Interviewer: The target is cytochrome C from Cytophagia: MKKVTKMLLTIGGMMAGTAVVNAQAIKVPDEINALLAKNTCLACHKPDVKLIGPAYIEVAKRNYTPERIVELIYKPNPANWPGYIPMAALPNVPQDEALKIGKWIASLNKTKPKPKKK

The starting minibinder is: SLRQRVSLFLWATRYYVREAEEARRRGEDLADFFESVLEDLRFVLRVQEEDLREFRRRHHHDRPEEARRIAALIAEIQRELERLEEVIEEIRRQ

Backbone model:
């Protein structure tokens, strides 16, 4: 005789626990994370903490447009980030990938005012 | 180029090993931070290993020496990540 229900699907025993939803880290969409890895960005950046480079949320607070972020990927300006090792230019990042990354970074600042410039 | 990206990545892995070793010497409790870094670095490594496989498919006839040089850089990266993992464990034991 199978006491199948004794172990109960107390179903809630799985990772369905709501405590998981309290993660404090910024979630990176899978497509964006793959682009960040492909272009070696993850070696120097995280979304929410300083590494070799500034956290992406700190970049987002600068209110750059996505297009400006793309320009800075190709021609970084180290004067914007005193106290960090200068970022190397990444001229080989495909433009469509750089734009997807730039749009995602810009989206991290949900309280930013409407952009007025490039 | 793939060689340039792999070289940049190797430089970054060496930087993190030195930073982790310094954190250990200072008694700083940064094991979780460096573990998070290591996880991302392993992802980049997996991508670069796939890039090398594609490079070999495209260039085994005309650039086998370049493929070997990239593979050697990847092997150095693997050793640096193993070292980083060792340092993280040493920090945790403090």
């Amino acid at each position: 005789m199978k006491k199948v229900t004794k172990m109960l699907l107390t179903i809630g025993g799985m990772m369905a626990g709501t405590a998981v939803v309290n993660a404090q880290a910024i979630k990176v969409p899978d497509e964006i994370n793959a682009l960040l890895a492909k272009n070696t960005c993850l070696a120097c950046h995280k979304p929410d903490v300083k590494l070799i480079g500034p956290a992406y949320i700190e970049v987002a607070k600068r209110n750059y447009t996505p297009e400006r972020i793309v320009e800075l990927i190709y021609k970084p300006n180290p004067a914007n980030w005193p106290g960090y090792i200068p970022m190397a230019a990444l001229p080989n990042v495909p433009q469509d990938e750089a734009l997807k990354i730039g749009k995602w970074i810009a989206s991290l600042n949900k309280t930013k005012p409407k952009p007025k410039k490039k | 180029s793939l060689r340039q990206r792999v070289s940049l990545f190797l430089w970054a892995t060496r930087y993190y090993v030195r930073e982790a070793e310094e954190a250990r010497r200072r008694g700083e409790d940064l094991a979780d931070f460096f573990e998070s870094v290591l996880e991302d670095l392993r992802f980049v490594l997996r991508v670069q290993e796939e890039d090398l496989r594609e490079f070999r498919r495209r260039h085994h006839h005309d650039r086998p020496e370049e493929a070997r040089r990239i593979a050697a850089l990847i092997a150095e990266i693997q050793r640096e990540l193993e070292r980083l993992e060792e340092v993280i464990e040493e920090i945790r034991r403090q």

All structures and binding effects here are computed, not measured.

The first round is F9L, in the binder's first helix, where the phenylalanine rests against target A43. What happens?

Designer: The variant is a better predicted binder and becomes the template, the design that further replacements build on. Leucine only grazes A43, but binder Q48 gains hydrogen bonds to the backbone of target A37 and K38. The smaller side chain may let the second helix settle more favorably.

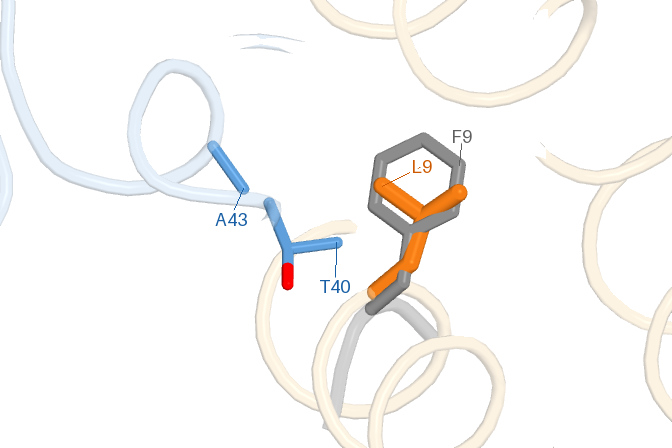
F9L near target T40 and A43, with the old side chain gray, the new one orange and target residues blue. Dashes in these pictures mark polar contacts in a single prediction; the text goes by what most predictions agree on, which may be fewer bonds.

Interviewer: In the second helix, binder F43 lies against target N33, A37 and L42. How does F43L fare?

Designer: It underperforms in silico, so F43 stays. Leucine keeps only the A37 contact. Elsewhere, binder Y15 leaves target I85, and binder R5 and Q48 also lose contacts, so the cost may not come from the missing ring alone.

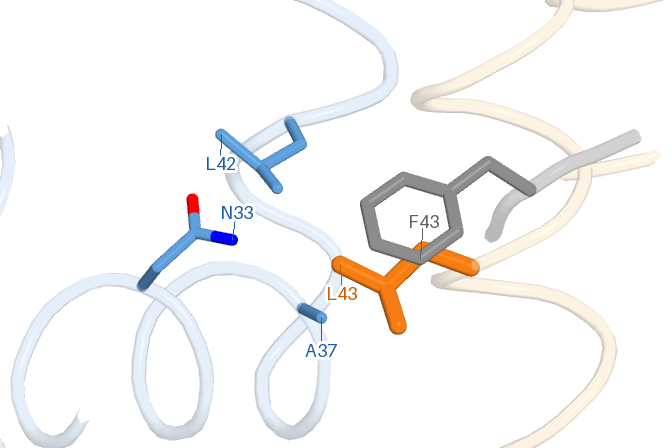
F43L with target N33, A37 and L42.

Interviewer: Binder D40 forms a salt bridge with target K46. What about D40N?

Designer: That design is far less likely to bind, by the model. Asparagine just brushes target L42 and K46. It is about the size of aspartate but neutral, which points to the lost charge pairing as the cause.

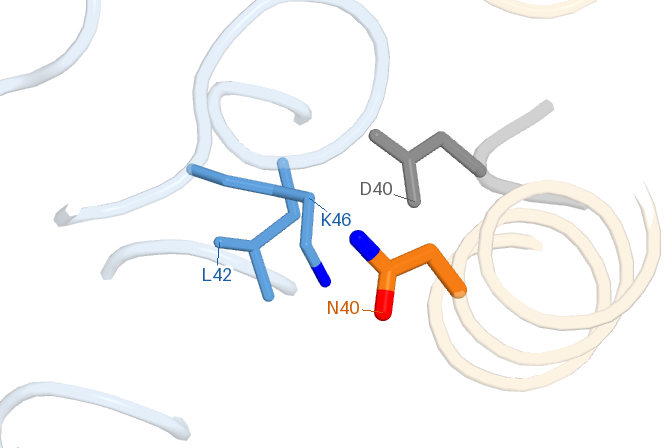
D40N with target L42 and K46.

Interviewer: V47A shortens a binder side chain that sits against target A37 and K38. What follows?

Designer: The replacement is predicted to be very harmful. The model cannot place the binder with confidence, so there are no reliable new contacts. Alanine is plausibly too small to cover this stretch of target helix.

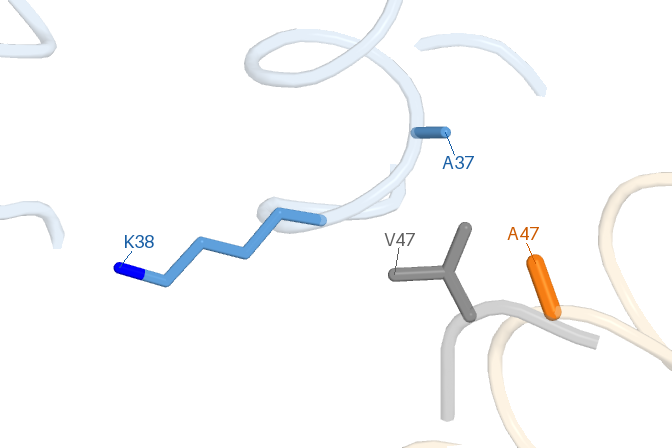
V47A with target A37 and K38, the variant overlaid on the earlier design's pose.

Interviewer: And D40E, at the binder aspartate that pairs with target K46?

Designer: It gives a much poorer predicted binder. Glutamate lies against target L42 and makes no salt bridge, while binder F43 loses target N33. Charge alone seems insufficient, since the extra methylene probably puts the carboxylate out of position.

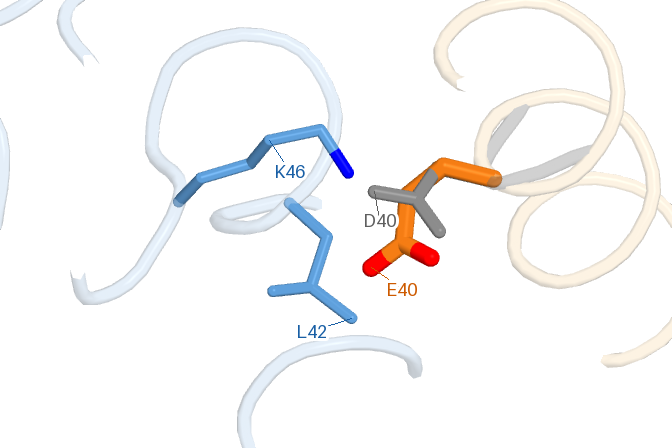
D40E with target L42 and K46, the old binder overlaid on the new pose.

Interviewer: Binder Q4, early in the first helix, hydrogen-bonds to target N92. What does Q4S do?

Designer: Predicted binding is about the same, and the template keeps Q4. Serine hardly reaches N92, which suggests that this hydrogen bond contributes little.

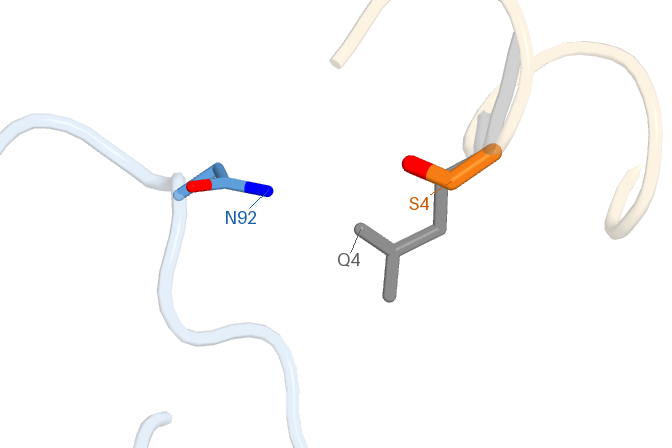
Q4S with target N92, the old binder overlaid on the new pose.

Interviewer: D40T puts threonine in place of the binder's salt-bridge partner for target K46. How does it compare?

Designer: It underperforms badly in silico. Threonine hydrogen-bonds to K46 and touches target L42, but a neutral hydroxyl apparently cannot stand in for the charge. Together, the replacements here suggest that both the charge and the length of aspartate matter.

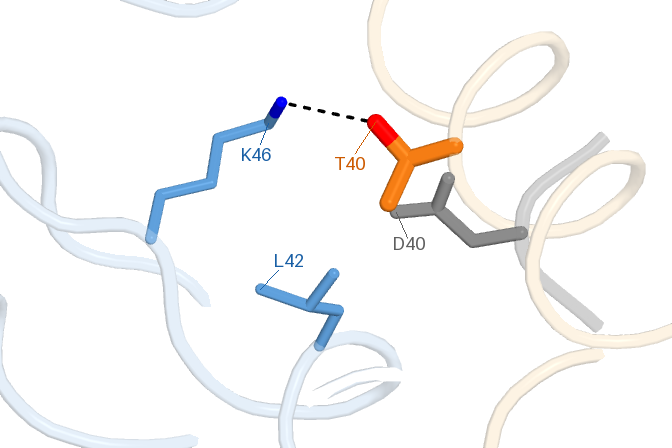
D40T with target L42 and K46.

Interviewer: Binder A12, in the first helix, lightly touches target A43 and I52. What comes of A12I?

Designer: By the model, binding becomes far less likely, and no dependable arrangement of the complex emerges. The likely reason is crowding, with a branched side chain forced into a space that suits a methyl group.

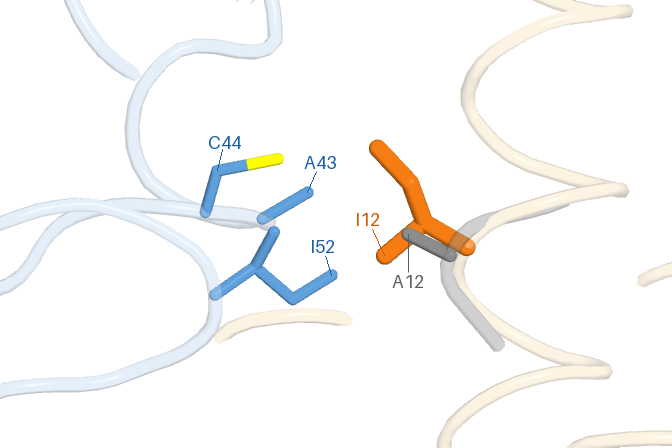
A12I with target A43, C44 and I52.

Interviewer: Binder Q48 hydrogen-bonds to the backbone of target A37 and K38. What is the effect of Q48E?

Designer: It is predicted to be harmful. Glutamate bonds to target T40 instead. Glutamine's amide can donate hydrogen bonds to backbone carbonyls and a carboxylate cannot, which may explain the switch. Placing a negative charge near those carbonyls could also be costly.

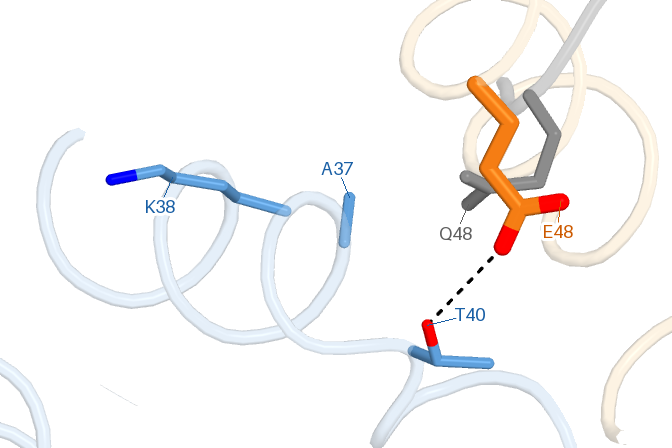
Q48E with target A37, K38 and T40.

Interviewer: In the first helix, binder Y16 hydrogen-bonds to the backbone of target A43 and leans on I52. How about Y16H?

Designer: It outperforms the template by a wide margin in silico and takes its place, carrying F9L along. Histidine keeps both interactions and adds target L51. Binder L8 also gains target T40, and binder F33 gains target K46. The smaller ring probably allows a snugger fit while preserving the backbone bond.

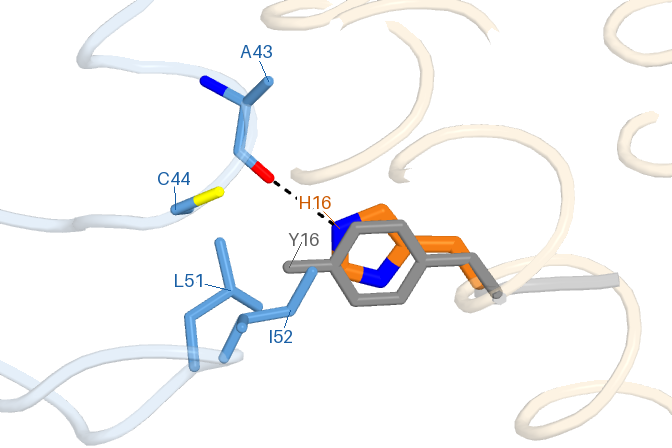
Y16H with target A43, C44, L51 and I52.

Interviewer: Binder V44, in the second helix, meets target A37 and T40. What does V44I change?

Designer: The two designs are about level in silico, so valine stays. Isoleucine additionally reaches target L42 and A43, but binder Q48 loses its backbone hydrogen bonds. The gains and losses may cancel.

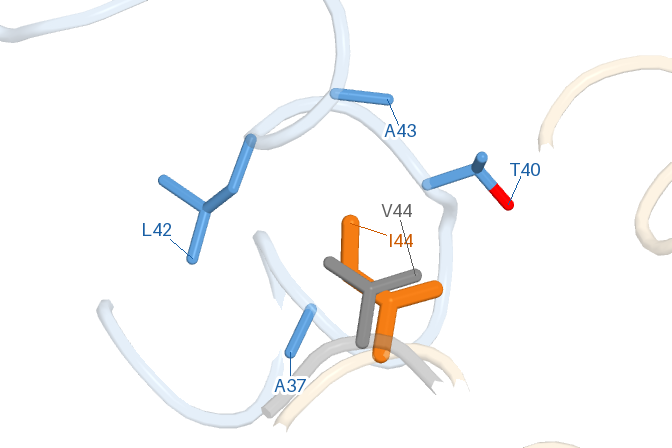
V44I with target A37, T40, L42 and A43.

Interviewer: Binder E90 is in the third helix and has no lasting contact with the target. What happens with E90R?

Designer: The result is a far poorer predicted binder. Arginine makes no steady contact either, and binder Q4, R5 and L8 lose interactions while others appear. The contacts don't explain so large an effect. Reversing the charge might disturb the helical bundle or repel this lysine-rich target.

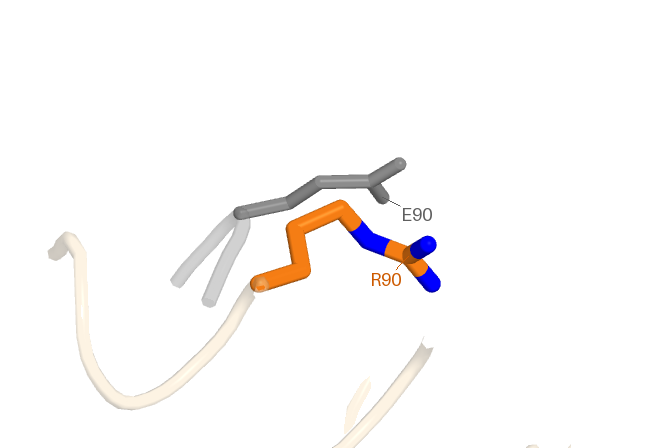
E90R with no target residue near enough to draw, the old binder overlaid on the new pose.

Interviewer: In this template, binder V47 touches target K38. How does V47L do?

Designer: It is predicted to be harmless, with no real gain, and is not kept. Leucine covers both target A37 and K38. Given the alanine result, this position seems to need nonpolar bulk more than an exact shape.

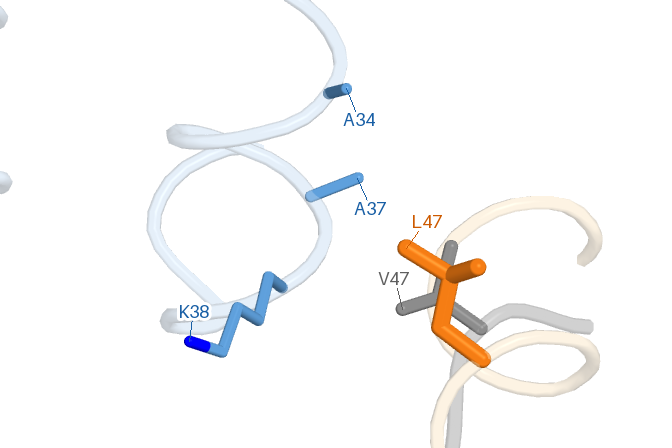
V47L with target A34, A37 and K38.

Interviewer: Binder L41, in the second helix, sits on target A43. What about L41I?

Designer: The model makes it less likely to bind. Isoleucine still touches A43, but binder Q4 and R5 lose their hydrogen bonds and binder L8 leaves target T40. The altered shape may shift how the helices sit on the target.

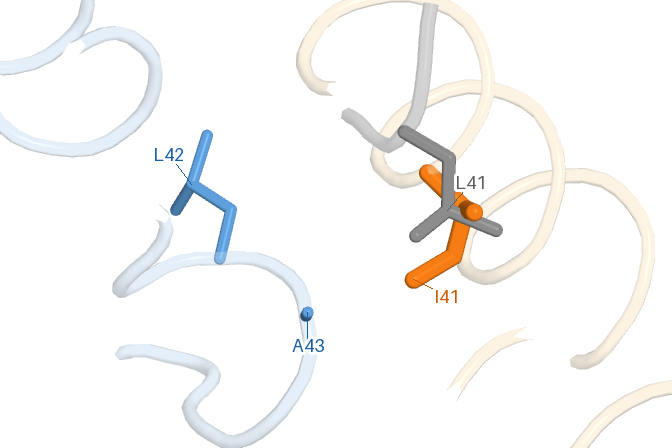
L41I with target L42 and A43, the old binder overlaid on the new pose.

Interviewer: This round repeats F43L, now on the template with H16. The binder's ring still touches target N33, A37 and L42. What is the result?

Designer: Predicted binding is essentially unchanged, and F43 remains. Leucine again holds only target A37, so the local contacts don't explain why the two rounds differ. Perhaps the fit around binder H16 makes the ring less important.

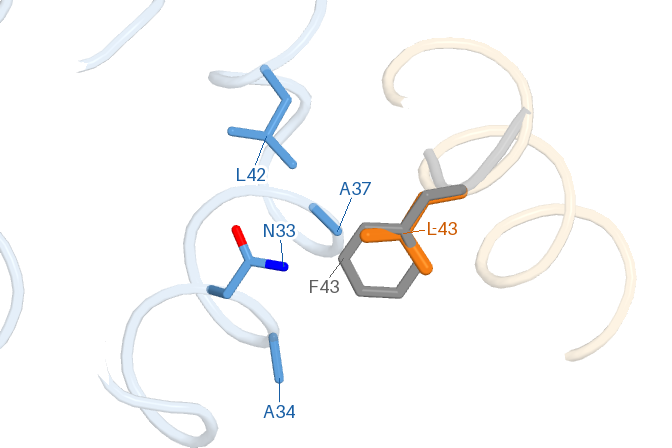
F43L with target N33, A34, A37 and L42.

Interviewer: Binder F33, early in the second helix, lies against target K46 and L51. How does F33P turn out?

Designer: It is predicted to be severely harmful. Proline has no stable contact with the target. It removes the ring and lacks the backbone NH used in helical hydrogen bonding, so lost packing and a distorted helix may both contribute.

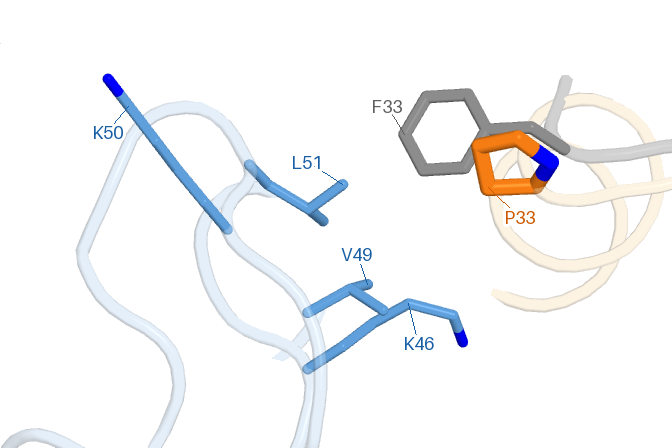
F33P with target K46, V49, K50 and L51.

Interviewer: What does L41H do to the binder leucine resting on target A43?

Designer: It makes a poorer predicted binder. Histidine keeps that contact and even hydrogen-bonds to the A43 backbone, yet binder Q4, R5 and L8 lose the same interactions as with isoleucine. Leucine's shape appears to seat the interface better than either alternative.

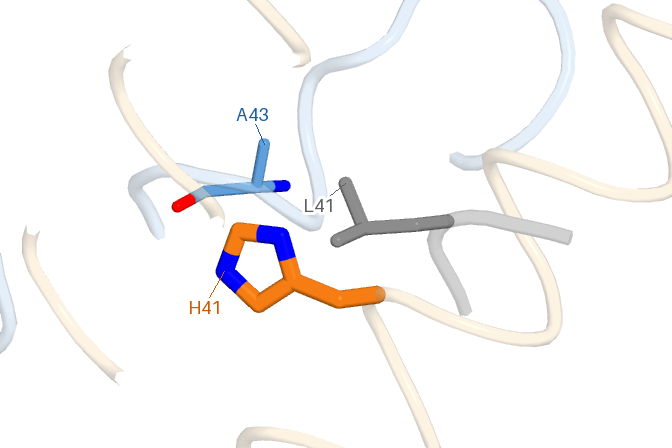
L41H with target A43.

Interviewer: Binder L8, in the first helix, contacts target T40. What about L8I?

Designer: It performs much like the template in silico and is not adopted. Isoleucine only skims target T40 and L90, while binder R5 picks up T40, possibly compensating.

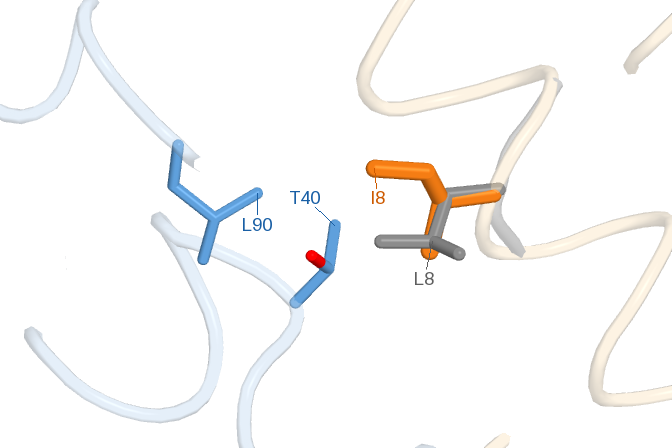
L8I with target T40 and L90, the old binder overlaid on the new pose.

Interviewer: Which design is best overall?

Designer: The one carrying F9L and Y16H. It is a far better predicted binder than the starting design, and its interface is modelled with confidence. Its sequence is: SLRQRVSLLLWATRYHVREAEEARRRGEDLADFFESVLEDLRFVLRVQEEDLREFRRRHHHDRPEEARRIAALIAEIQRELERLEEVIEEIRRQ

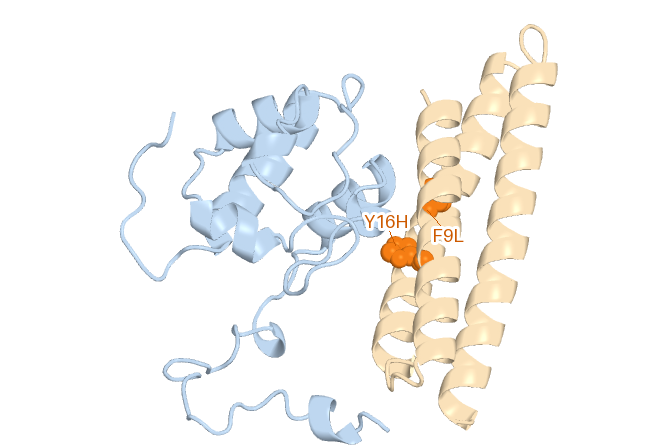
The whole final complex, with the target pale blue, the binder pale orange and the F9L and Y16H side chains as orange spheres.

Interviewer: What does this target want from a binder?

Designer: The predictions favor two helices laid against the target from N33 to I52. On the binder's first helix, they favor histidine at 16, bonding to the backbone of target A43 and touching L51 and I52. They also prefer a small residue at 12 and leucine over phenylalanine at 9. Binder W11 and Y15 cover target I52 and I85, though no round tests them.

On the second helix, they favor aspartate at 40 to pair with target K46, phenylalanine over proline at 33, and leucine at 41 against target A43. Position 47 needs at least valine's nonpolar bulk beside target K38, and glutamine suits 48 better than glutamate. Binder positions 4, 8 and 44 tolerate the modest changes tried, as does 43 once H16 is present.

The predictions argue against neutralizing or lengthening binder D40, crowding position 12, shrinking 47, putting proline at 33 or reversing the charge at 90, even though that residue lies outside the interface.